Designing a minibinder against a DKNYY family protein

A lone tryptophan stands out in the binding site of this target, a DKNYY family protein from Alteromonadales. It sits in a loop, amid phenylalanines, tyrosines and scattered charges. The binder is a helical protein of 64 residues.

Target sequence: MGSGETELDADHETFEILEHDRYAKDKSRVFYKGRVIEGADAKTFKSIWEFYGVDKYHAFYADTLIPNSYGGSFEVLNGNFSRDGKDYFFNERPLNVCDYKSFKIHDFNDAQGNWLSYDDKCAYYMKCRIPIVDRDSFTVLFGGYTKDKENVYLGNMVVEGADPASFEMIGNTFAGKDKHSCFNGFDRVECL

Starting binder: MRKKEKVLKELEEDPTPEGVLETFEKYDLEGPKKGFKNLSEKYPFSKKTSLFIAEELVENYVKD

This is the structural model for those sequences.
């Protein structure tokens, strides 16, 4: 238990629980699950999703101010992605996208692929850039695997030694193969 | 700190398969624990692969 966090020190006459029951505020302060959010403007603060709030200056993910966000134009896209007209964000982290206008979240038609995003110049996995070498040949596979003409990637890291030209998924899991080897995650393994 | 953040931080501190399972047990994350155990029984995972898979499971199953 955190000291000083067991009870709200709030103005009971102006206290209100905000929509989605995650945020509360009084006339001067904003709270998330009993903790004061530093830097939030209580007068303009609004809850906009279960984990997101905005004031007229910034956006917030849970109890955390989203760095470099602009609250006036902030928009939640899904449970992990948001934008403000200048950048896209994953949870509380700016993506610093290479091209705002062309940015897309990849649609896998299932939940496990929703962490992949890209624009016309760069690609991203969760809150990190994928160190792609060639955007034009960039191809999305499955299970967090992607590739370009130079490398195979898993998440935001290169799968060392994998041959992108021949790399294919084995089923719909974290396994793949190329013309030389099989892979389980990052790990080169014998093919069955 | 939020539950998801605590879990992710502890996974990074000990990303061995045993460490991942201990962390999932500590936070009572039965879905991720069962999923990770099933995947890890076929092949020994490196720390790098263990961490990647564990973080994927957390993002899919743990909501703040």
């Amino acid at each position: 238990m955190g000291s000083g966090e067991t009870e709200l020190d709030a103005d009971h006459e102006t206290f209100e629980i905000l929509e989605h029951d995650r945020y509360a505020k009084d006339k001067s302060r904003v709270f998330y699950k009993g903790r004061v959010i530093e830097g939030a403007d209580a007068k303009t603060f609004k809850s906009i999703w279960e984990f997101y709030g905005v004031d007229k200056y910034h956006a917030f993910y849970a109890d955390t101010l989203i760095p470099n966000s602009y609250g006036g134009s902030f928009e939640v896209l899904n449970g992990n992605f948001s934008r403000d007209g200048k950048d896209y964000f994953f949870n509380e982290r700016p993506l610093n996208v290479c091209d705002y206008k062309s940015f897309k979240i990849h649609d896998f038609n299932d939940a496990q692929g929703n962490w992949l995003s890209y624009d016309d110049k760069c690609a991203y996995y969760m809150k990190c850039r994928i160190p792609i070498v060639d955007r034009d040949s960039f191809t999305v596979l499955f299970g967090g695997y992607t590739k370009d003409k130079e490398n195979v990637y898993l998440g935001n890291m290169v799968v060392e030694g994998a041959d992108p030209a021949s790399f294919e998924m084995i089923g719909n899991t974290f396994a793949g193969k190329d013309k030389h080897s099989c892979f389980n995650g990052f790990d080169r393994v014998e093919c069955l | 700190m939020r539950k998801k953040e605590k879990v992710l931080k502890e996974l990074e501190e000990d990303p061995t398969p045993e460490g991942v399972l201990e962390t999932f047990e500590k936070y009572d994350l039965e879905g991720p624990k069962k999923g990770f155990k099933n995947l890890s029984e076929k092949y020994p995972f490196s720390k790098k692969t263990s961490l990647f898979i564990a973080e994927e499971l957390v993002e899919n199953y743990v909501k703040d």

All structures here are computed, so every effect on binding is a prediction rather than a measurement. Each mutant carries one substitution and is compared with the running best, initially the starting binder.

Is there any binding benefit from changing lysine 42 to phenylalanine? None; it is a predicted liability. Neither side chain at this position in the binder's third helix keeps steady contact with the target, so the interface does not explain the loss.

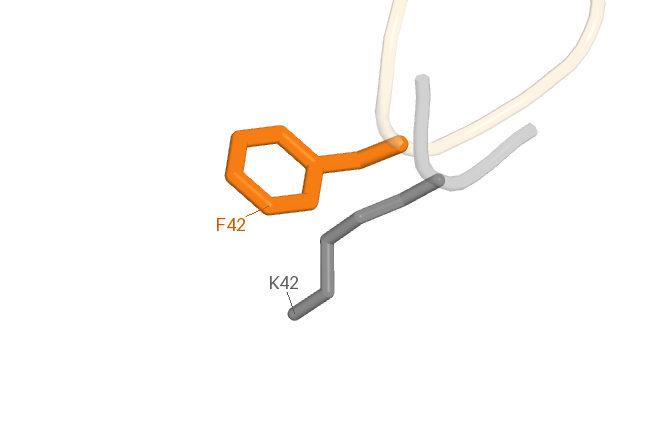
Lysine 42 to phenylalanine, with the old side chain gray and the new one orange; target residues, blue in these close-ups, are too distant to appear here. The close-ups each come from a single predicted structure, whose polar contacts are dashed; the text follows the consensus of the predictions, so the two can differ.

In the model, does threonine 49 to isoleucine tighten or loosen the complex? It loosens it greatly. Thr49, in the binder's fourth helix, hydrogen bonds to the target's Asp187 and the backbone of its Phe186. The mutant has no reliable bound arrangement, probably because isoleucine keeps threonine's branched shape but lacks its hydroxyl.

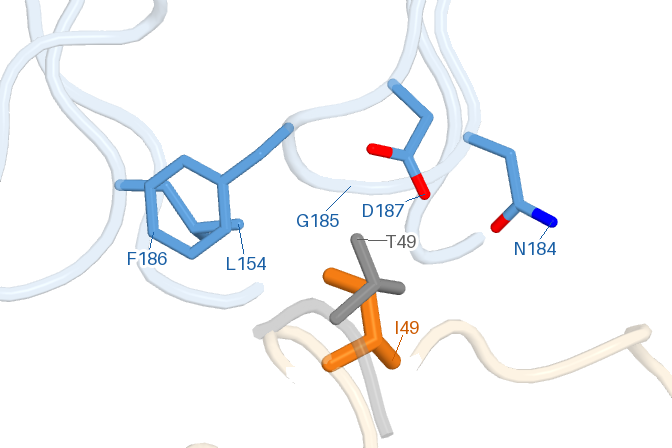
Threonine 49 to isoleucine, beside the target's Gly185, Phe186 and Asp187.

Could serine 46 to tyrosine boost affinity? No, predicted binding falls steeply. The binder's loop residue Ser46 hydrogen bonds to the target's Asp187 through both backbone and side chain. With tyrosine, the binder cannot be placed with confidence. Tyrosine also has a hydroxyl, but its ring probably holds that group too far out.

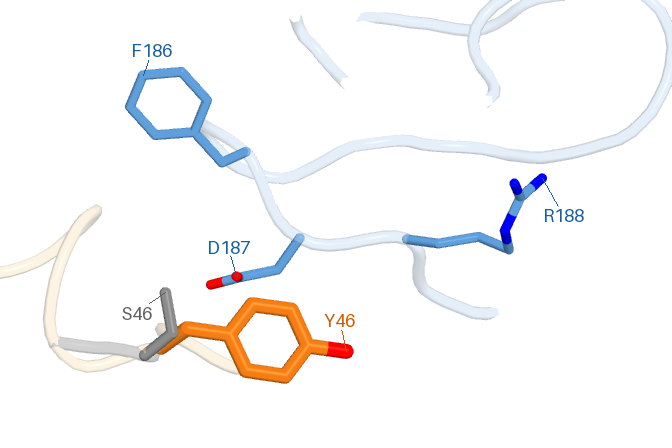
Serine 46 to tyrosine, laid onto the earlier design's pose near the target's Phe186, Asp187 and Arg188.

Does binding benefit from phenylalanine 45 to lysine? No, it is a major predicted liability. Phe45, in the same binder loop, only grazes the target's Asn184 and Asp187, yet the mutant's docking becomes uncertain. So little contact cannot explain this, though the ring may help shape the loop.

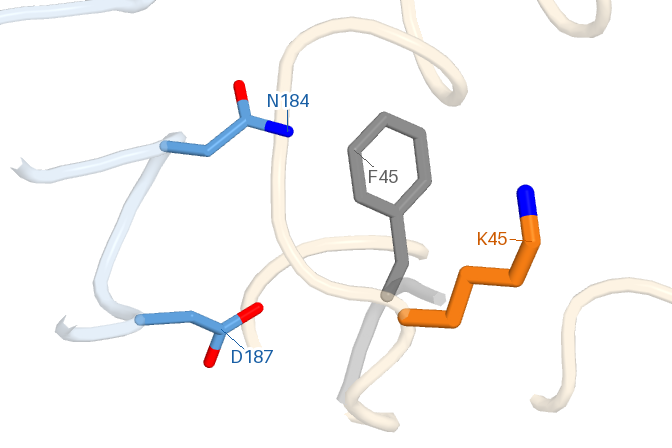
Phenylalanine 45 to lysine, laid onto the earlier design's pose near the target's Asn184 and Asp187.

Does arginine 2 to phenylalanine tighten or loosen the modelled complex? Neither; it is about unchanged. Near the binder's N-terminus, Arg2 rests on the target's Tyr61, forms a salt bridge with Asp63 and hydrogen bonds to Thr64. Phenylalanine merely leans on Asp63, suggesting that those polar links add little net strength.

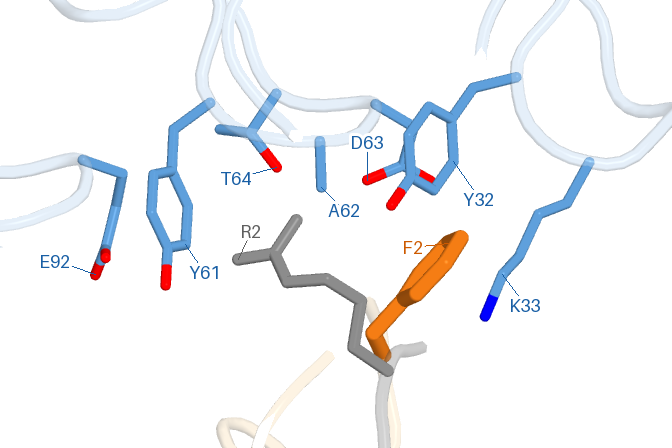
Arginine 2 to phenylalanine, near the target's Tyr61, Asp63 and Thr64.

Could threonine 49 to tryptophan strengthen binding? No, it is expected to weaken it sharply. The new ring lies against the target's Phe174, Asn184, Gly185 and Phe186, but threonine's hydrogen bonds disappear, as does the backbone bond from the binder's Ser46 to the target's Asp187. Together with isoleucine, this suggests that hydrophobic bulk cannot replace a small hydroxyl here.

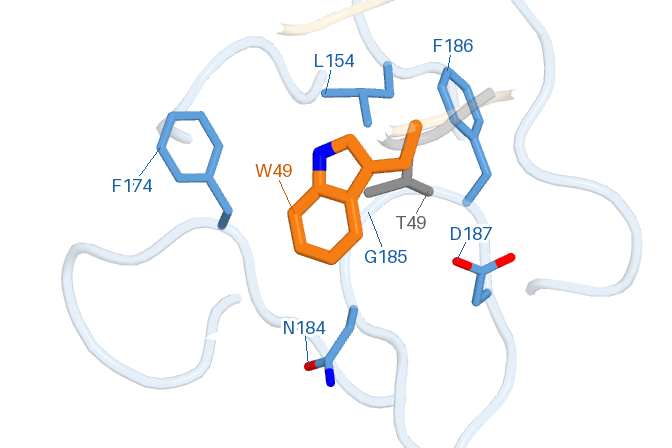
Threonine 49 to tryptophan, with the target's Phe174 and Asn184 through Asp187.

Is anything gained from proline 32 to leucine? The prediction shows no benefit and no harm. This position in the binder's third helix has no lasting target contact before or after, which fits the indifference.

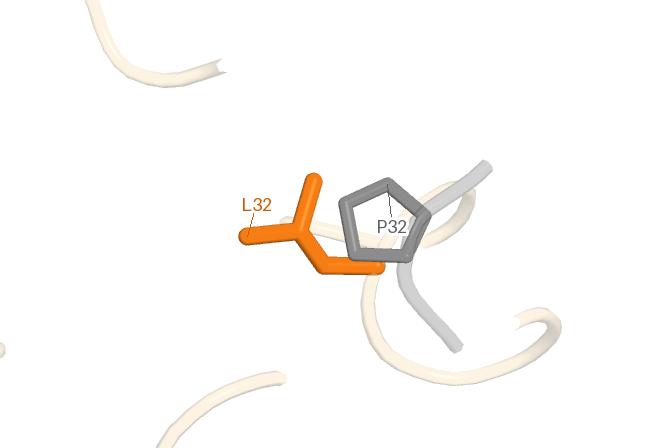
Proline 32 to leucine, with no target residue close enough to draw.

In the model, does glutamate 55 to tyrosine make the complex tighter or looser? It stays much the same. Glu55, in the binder's fourth helix, just brushes the target's Met126, and tyrosine finds no steady partner. Apparently little is given up or gained.

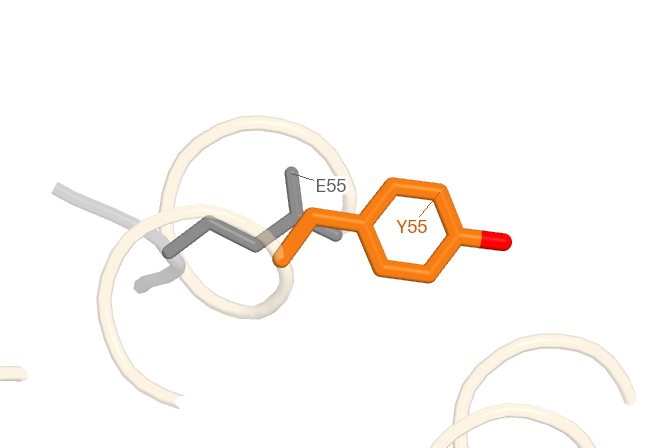
Glutamate 55 to tyrosine, with no target residue near enough to show.

Could phenylalanine 52 to asparagine raise affinity? No, predicted binding drops drastically. From the binder's fourth helix, Phe52 nestles among the target's Tyr125, Leu154, Gly155, Phe174 and Phe186. The mutant has no dependable docking position, probably because a small polar amide cannot fill this hydrophobic pocket.

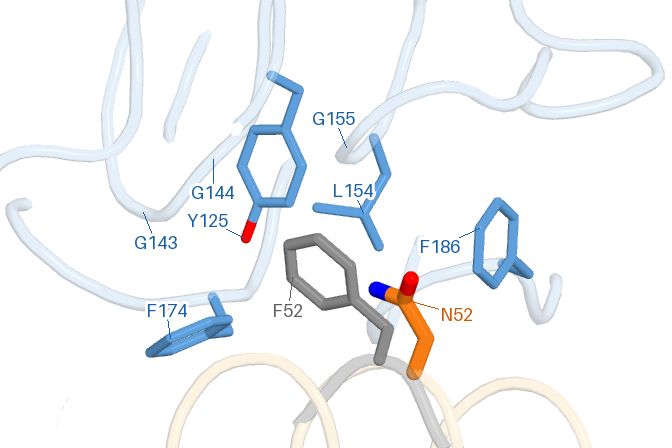
Phenylalanine 52 to asparagine, among the target's Tyr125, Leu154, Gly155, Phe174 and Phe186.

Is there any benefit from glutamate 56 to valine? Yes, a predicted benefit. Glu56, in the binder's fourth helix, hydrogen bonds to the target's Tyr125 and lies against Phe174. Valine gives up that bond but touches Trp115 as well as Phe174, and the binder's Glu59 gains a hydrogen bond to the target's Asn80. A compact hydrophobic group probably suits these aromatic neighbors better than a charge does. This mutant becomes the running best, and Val56 is carried forward.

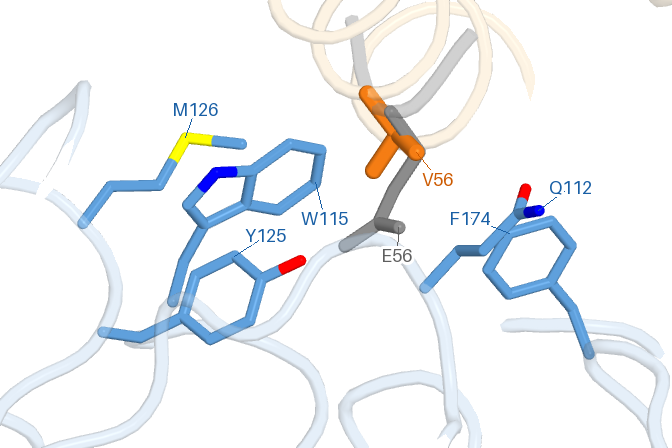
Glutamate 56 to valine, beside the target's Trp115, Tyr125 and Phe174.

Does tyrosine 43 to glycine tighten or loosen the computed complex? Neither, to any clear degree. The binder's loop residue Tyr43 rests against the target's Asn184, which glycine hardly reaches. That contact seems dispensable.

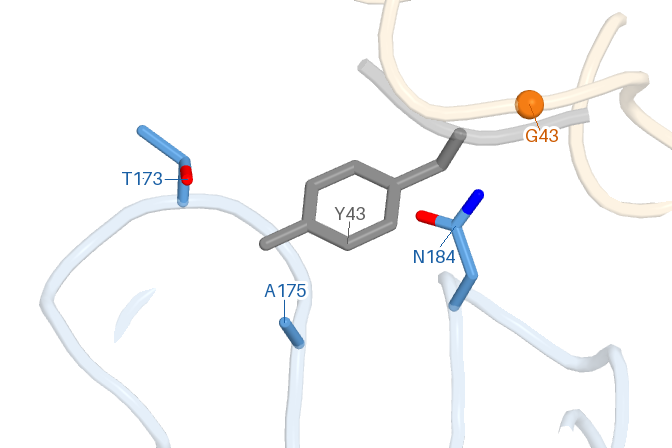
Tyrosine 43 to glycine, near the target's Thr173, Ala175 and Asn184.

Could phenylalanine 52 to histidine improve affinity? No, binding is predicted to be far weaker. Histidine still meets the target's Leu154 and Phe186 but loses Tyr125, Gly155 and Phe174. New polar contacts from the binder's Glu59 and Asn60 do not make up the difference. Like asparagine, histidine is probably too small and polar for the pocket.

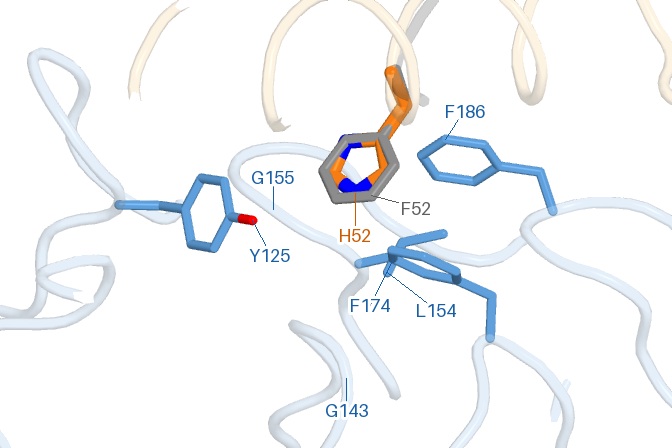
Phenylalanine 52 to histidine, among the target's Tyr125, Leu154, Phe174 and Phe186.

Does binding gain from lysine 4 to phenylalanine? No, it is a severe predicted liability. Lys4, in the binder's first helix, skims the target's Tyr61 and Asn91, while phenylalanine makes no steady contact. The effect may be indirect: although some contacts form elsewhere, the binder's Arg2 loses a salt bridge with the target's Glu92, and the binder's Glu59 parts from the target's Asn80 and Phe90.

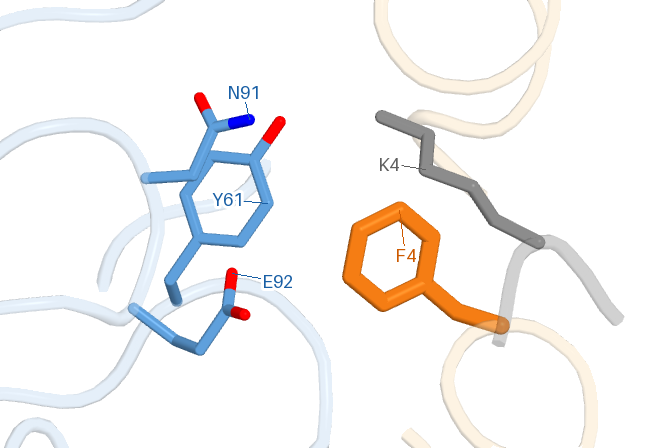
Lysine 4 to phenylalanine, near the target's Tyr61, Asn91 and Glu92.

In the model, does glutamate 55 to tryptophan tighten or loosen the complex? It loosens it. Where glutamate only brushes the target's Met126, tryptophan presses on Tyr125, Met126 and Cys128. However, the same contacts of the binder's Arg2 and Glu59 vanish as in the previous mutant. Since tyrosine is tolerated here without engaging the target, the larger ring may be nudging the binder out of position.

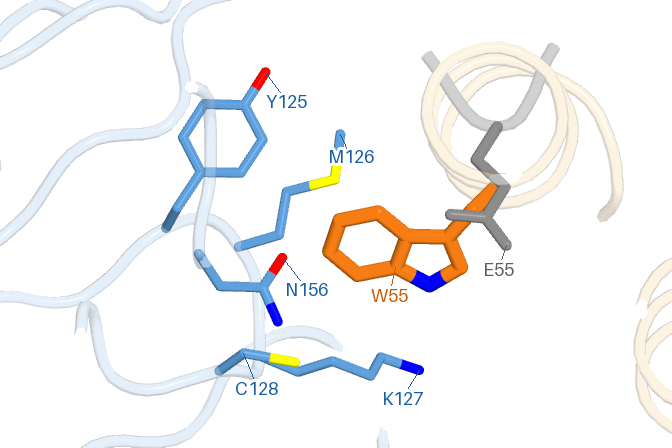
Glutamate 55 to tryptophan, against the target's Tyr125, Met126 and Cys128.

Could aspartate 64 to glutamate boost affinity? Yes, it is predicted to strengthen binding. Asp64, the binder's last residue, makes backbone hydrogen bonds with the target's Tyr32 and Lys33. Glutamate forms salt bridges with Arg22 and Lys33, hydrogen bonds to Tyr32, and lies against Tyr32, Phe51, Tyr61 and Ala62. The binder's Lys63 also gains a backbone hydrogen bond with the target's Tyr61. The charge is unchanged, so the extra methylene probably supplies the needed reach. Glu64 is kept.

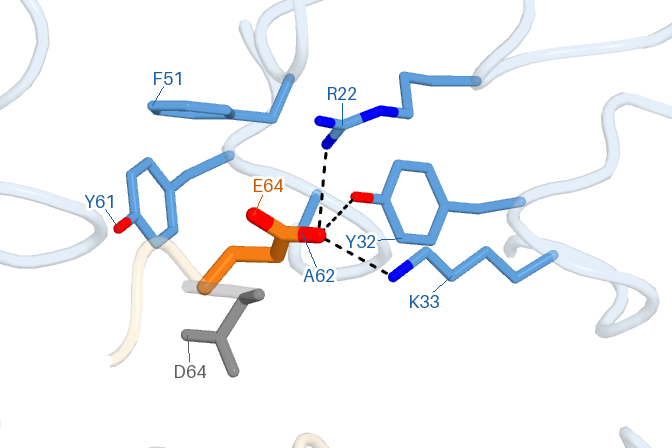
Aspartate 64 to glutamate, with the target's Arg22, Tyr32, Lys33, Phe51 and Tyr61.

The best design overall combines glutamate 56 to valine with aspartate 64 to glutamate. Its interface is modelled with confidence, and it is predicted to bind far better than the starting binder.

Final binder: MRKKEKVLKELEEDPTPEGVLETFEKYDLEGPKKGFKNLSEKYPFSKKTSLFIAEVLVENYVKE

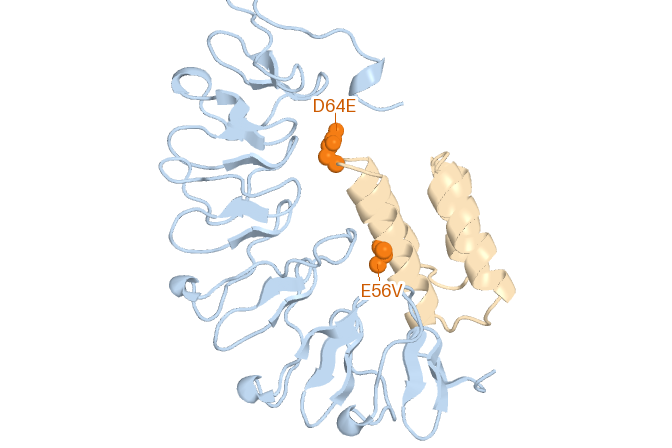
The final complex, with the target pale blue, the binder pale orange and the side chains that differ from the start as orange spheres.

The predictions favor a binder whose fourth helix sets a phenylalanine at position 52 into the target's pocket around Leu154, Phe174 and Phe186, with a compact hydrophobic residue at 56 against the target's Trp115. They favor small hydroxyl side chains at binder positions 46 and 49, facing the target's Asp187, and a glutamate at 64 long enough to reach the target's Arg22 and Lys33.

The binder's Phe45, Lys4 and Lys42 are best retained despite making little or no contact, while positions 2, 32 and 43 tolerate the substitutions tried. The models argue against smaller polar residues at 52, bulk at 46 or 49, and tryptophan at 55, where added contact with the target comes with weaker predicted binding.